The starting design is a 67-residue minibinder that pairs its second strand with an exposed strand of a bacterial thioesterase superfamily protein and lays its first helix across the adjoining sheet.

Starting binder: FTAEERDAIHDDLEDRIAELYENGGDAEDLKALADEVGREKGVTVLHDSWINEYGDDWFVAHIQYPQ

Target: MPYEFKHTRRVEFAETDMAGIMHFSNFFRMMEAAEHAFFRSLGFTIHEVEEDATIGWPRVSASCDYRAPLRFEEEVEIHLIVAEVRSRSIRYQFIFRKVGDGTEVARGNVAAVCTTVDKTTGKLVPVLIPDRIRAKISAAPPELLRTPAAA

The structures are modelled, so read every effect on binding as a prediction, not a measurement.

Binder D57, F59 and A61 make backbone hydrogen bonds along target R59, S61 and S63. Binder W50, W58 and V60 gather around target F28, while Y21 on the helix covers target P58, V60 and V113. Each step modifies the incumbent, meaning the best design so far.

Step 1 combines L13Y, F59L and I63Y, and predicted affinity is lower. In the incumbent, L13 rests on target A62, F59 joins the strand pairing, and I63 has no stable partner. The variant cannot be placed reliably, so the responsible change is unclear.

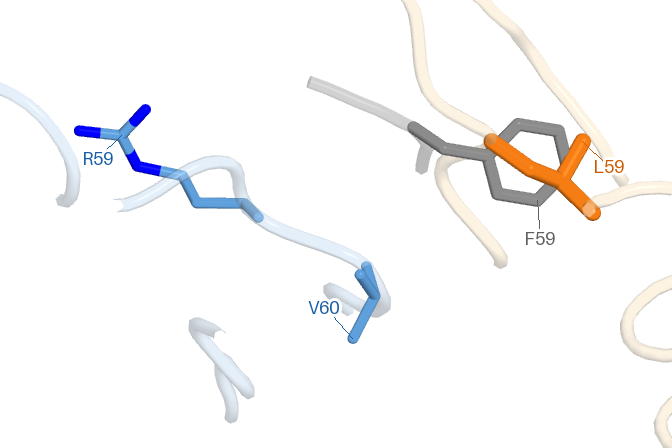
F59L beside target R59 and V60, with the old side chain gray, the new one orange and target residues blue. Only one of the repeated predictions is pictured each time, with dashes for its possible hydrogen bonds; the text goes by what most predictions agree on, which may be fewer bonds.

Step 2 tries D57K, and the modelled interface deteriorates. D57 bonds through its backbone to target R59, whereas the lysine variant has no dependable pose. A positive charge may be unwelcome so near that arginine.

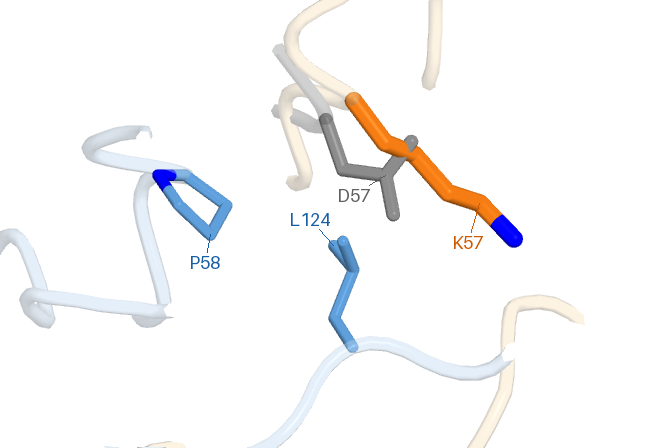
D57K with target P58 and L124.

With L13F, D56H and F59I in step 3, predicted affinity is again lower. D56 forms a salt bridge with target R59 and a hydrogen bond with target H47. Histidine would probably forfeit the bridge, but the new pose is uncertain and either other change could contribute.

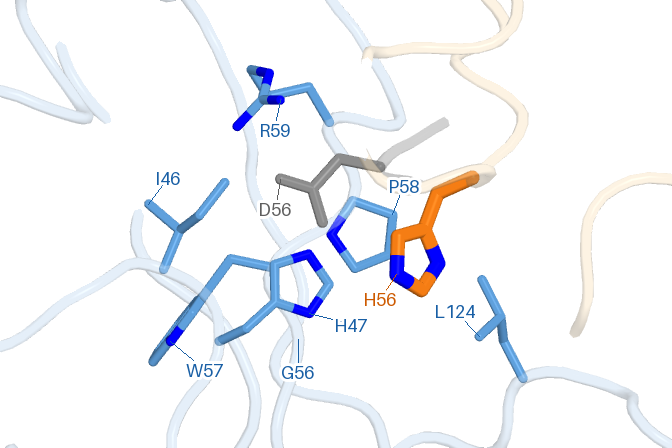
D56H among target H47, W57 and R59.

Step 4 brings E4A and D57L, and predicted affinity is much higher. Position 4 has no lasting target contact before or after, and L57 keeps the backbone bond to target R59. Leucine plausibly suits the nonpolar surroundings of target P58 and L124 better than aspartate, though neither change is tested alone. Elsewhere, binder D7 gains a salt bridge with target R107. Both changes carry forward.

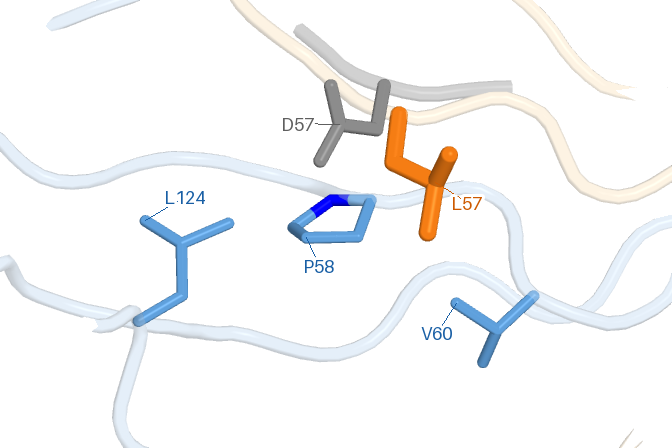
D57L near target P58, V60 and L124.

Step 5 pairs Y21K with V60D, and the modelled interface deteriorates sharply. Y21 covers the target's P58 patch, and binder V60 lies against target F28. Both changes put charge where nonpolar surfaces meet, which may be why no convincing complex emerges.

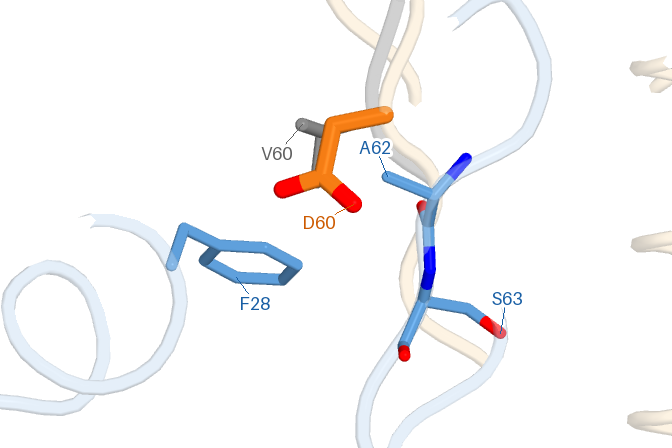
Binder V60D, overlaid on the incumbent's pose, with target F28, A62 and S63.

I17L, E22F and F59L make up step 6 and leave predicted affinity far lower. Beforehand, I17 touches target S61, F59 lies on target V60, and E22 bonds to target S89 and R91. Phenylalanine cannot reproduce those polar bonds, but with several changes and no trustworthy pose, that is only a candidate explanation.

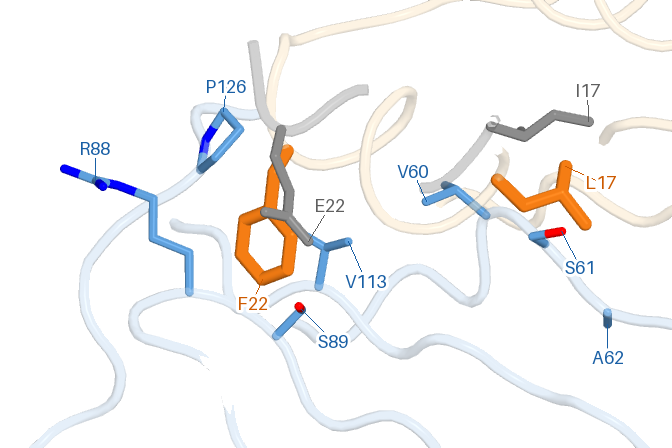
E22F and I17L, overlaid on the incumbent's pose, near target S61, S89 and V113.

Step 7 is D7I alone, and predicted affinity is much lower. Isoleucine keeps the contact with target T147 but gives up salt bridges to target R67 and R107, and binder R6 loses its bridge to target D65. Those pairings apparently outweigh any relief from removing an acid close to target D65.

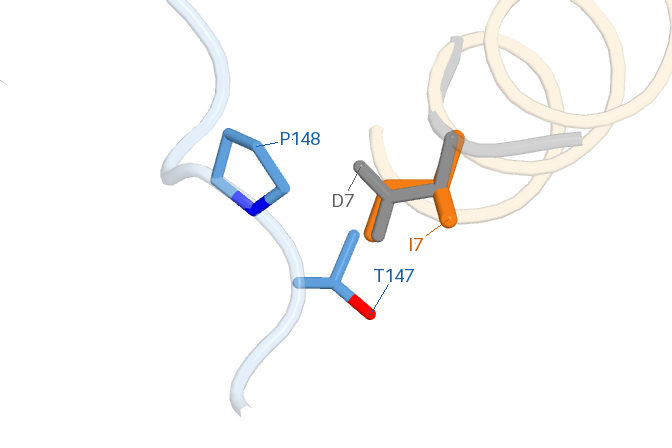
D7I by target T147 and P148, with the old binder laid onto the new pose.

In step 8, A18V, Y54N and H62K go in together, and the modelled interface improves. V18, like the alanine, only grazes the sheet. N54 stays against target H47 but drops the tyrosine's contacts with target H36 and I46, and K62 leaves target F24 and F28. Meanwhile, binder I17 and L30 settle onto target V60, and binder H10 reaches target N109. Better seating of the helices may offset the local losses, although no single change can be credited. All three join the incumbent.

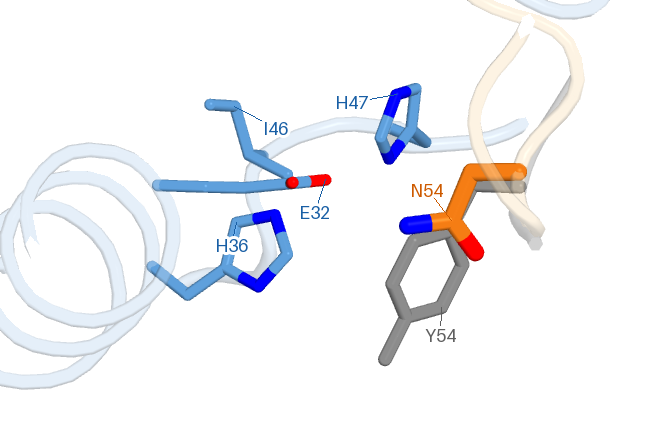
Y54N with target E32, H36, I46 and H47.

Step 9 introduces H10Y and L30D, giving far lower predicted affinity. Y10 retains the histidine's hydrogen bond to target S63 and adds one to target S61, but D30 abandons the leucine's packing against target V60. Binder Y21 also loses target P58, and binder W50 loses target F28. An extra hydrogen bond seems poor compensation for that much nonpolar contact.

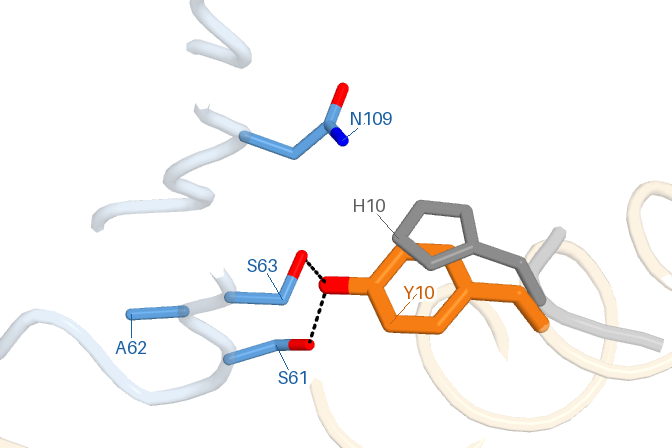
H10Y beside target S61, S63 and N109.

The changes in step 10 are N54S and F59L, and the modelled interface deteriorates badly. S54 trades contact with target H47 for a hydrogen bond to target E32. L59 preserves both the strand pairing and the contact with target V60. Binder D56 now sits near the like-charged target E32, and Y21 slips off target P58, so the cost may be indirect.

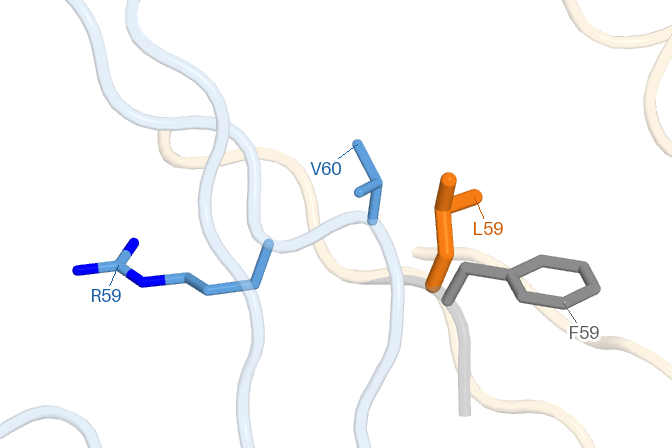
F59L against target R59 and V60.

Step 11 tests I17L by itself, and predicted affinity is higher. The side chain shifts from target V60 to S61, while binder V18 now rests on target V60, E22 on target R88, and L57 on target P58. Leucine favors helices and branches farther from the backbone, which may let its neighbors fit more closely. The change is kept, and it shows why the result of step 6 cannot be assigned to each member of that group.

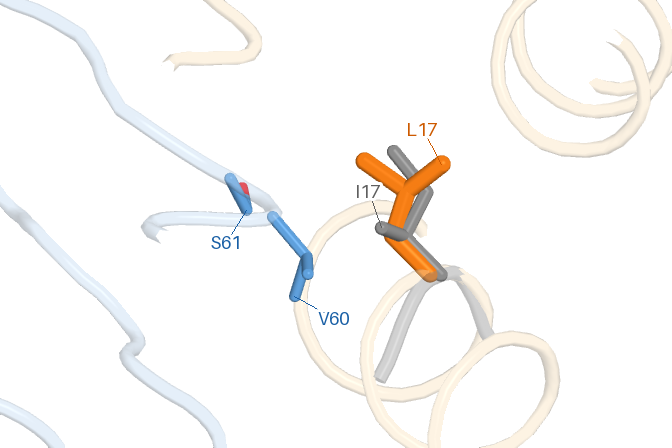
I17L with target V60 and S61.

Step 12 applies Y21A, E22Q and F59N, and predicted affinity is far lower. The changes remove two aromatic rings that lie against target V60 and neutralize the glutamate beside target R88 and S89. Lost hydrophobic coverage is a likely cause, but the modelled arrangement is too uncertain to confirm it.

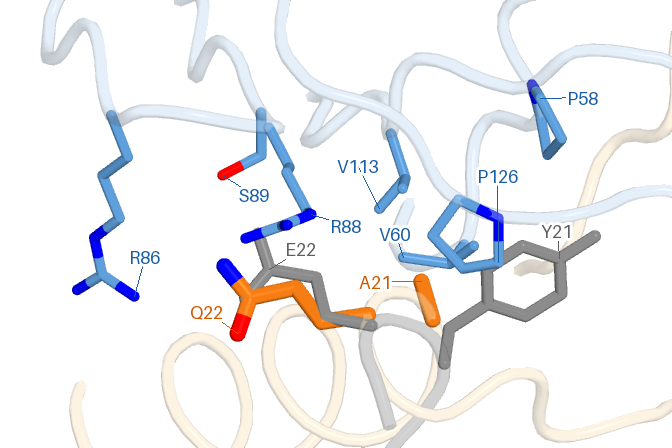
E22Q and Y21A, overlaid on the incumbent's pose, with target P58, V60, S89 and V113.

With R6E and L17P in step 13, the modelled interface deteriorates. R6 only brushes target A151, and E6 finds no regular partner. P17 still touches target S61 and adds target V60, yet binder E14 loses its packing against target S61 and R91. Proline lacks the amide hydrogen a helix needs, so distortion is a reasonable suspicion.

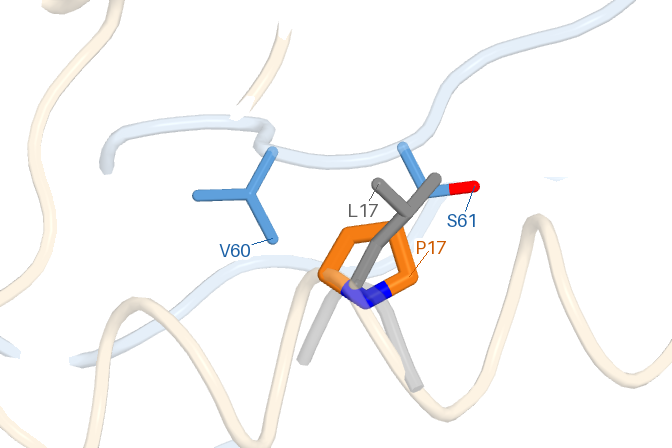
L17P beside target V60 and S61.

Step 14 combines R6P, L30M and W58K, and predicted affinity is much lower. W58 normally nestles among target F28, E32, R59, A62 and V110, a space that a slender, charged lysine is unlikely to fill. The variant has no credible docking, and the helix proline or the methionine facing target V60 may share the blame.

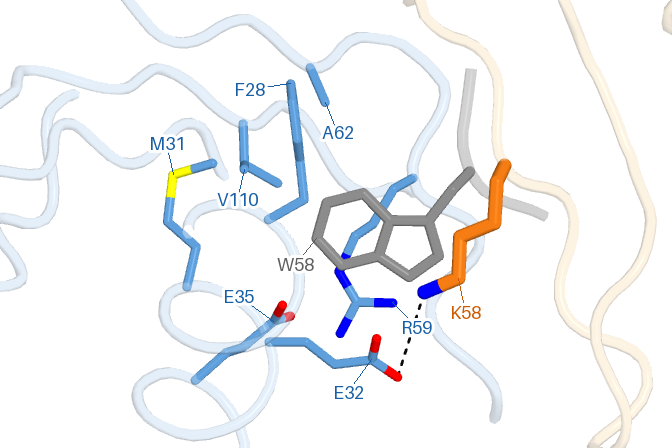
W58K among target F28, E32, R59, A62 and V110.

Step 15 makes E22D and L30V, and the modelled interface deteriorates severely. E22 reaches target R88, S89 and V113, and L30 reaches target V60. Each replacement keeps the chemistry but is a carbon shorter. Reach may therefore matter, though there is no reliable pose to check.

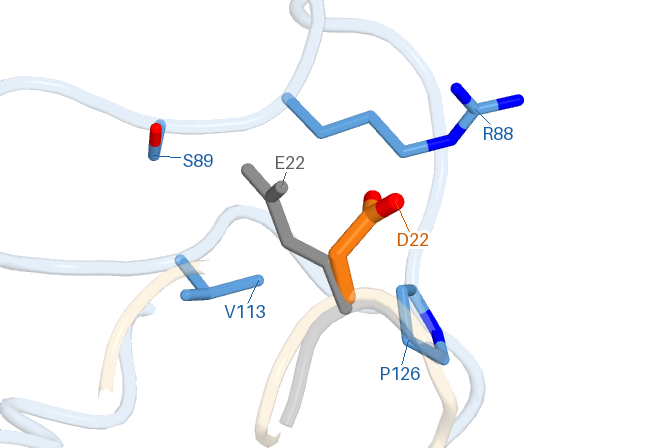
E22D, overlaid on the incumbent's pose, near target R88, S89 and V113.

Step 16 is F59W, which gives much lower predicted affinity. Tryptophan keeps the backbone bonds to target R59 and A62 and still lies on target V60, but binder V18 loses its contact with that valine. The larger ring may crowd the helix, although the contacts alone do not explain so large a drop.

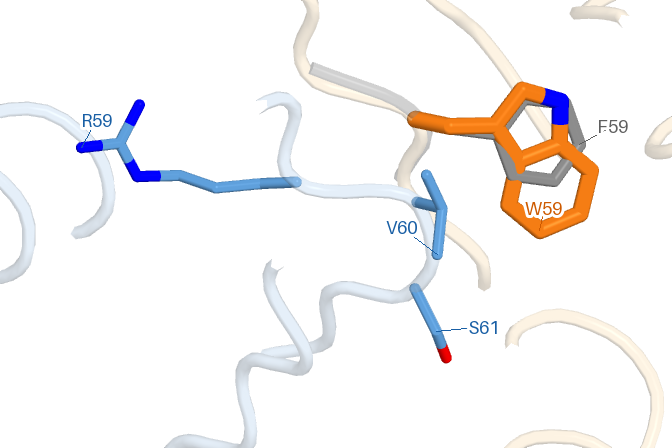
F59W with target R59, V60 and S61.

The best design overall is the incumbent from step 11. It carries E4A, I17L, A18V, Y54N, D57L and H62K, and its predicted affinity is far higher than that of the start.

Final binder: FTAAERDAIHDDLEDRLVELYENGGDAEDLKALADEVGREKGVTVLHDSWINENGDLWFVAKIQYPQ

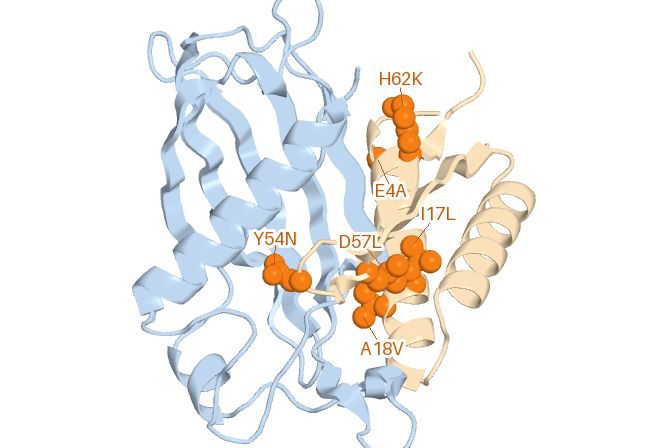
The final complex, with the target pale blue, the binder pale orange and side chains that differ from the start as orange spheres.

For this target, the predictions favor a binder strand whose positions 57, 59 and 61 pair through the backbone with target R59 and A62, flanked by nonpolar packing. On one side, binder W50, W58 and V60 surround target F28. On the other, binder V18, Y21, L30 and F59 enclose target V60, with leucines at 17 and 57 alongside. Fit appears to count as much as hydrophobicity: leucine beats isoleucine at 17, and phenylalanine beats tryptophan at 59.

Around that core, the favored designs keep D56 for target H47 and R59, a full-length glutamate at 22 for target S89, and acids at 14 and 15 facing the target's arginines. Aspartate is also preferred to isoleucine at 7. The predictions argue against lysine at 57 and, less certainly because the changes come in groups, against charge at 21, 30, 58 or 60, shorter side chains at 22, 30 or 59, and proline within the first helix.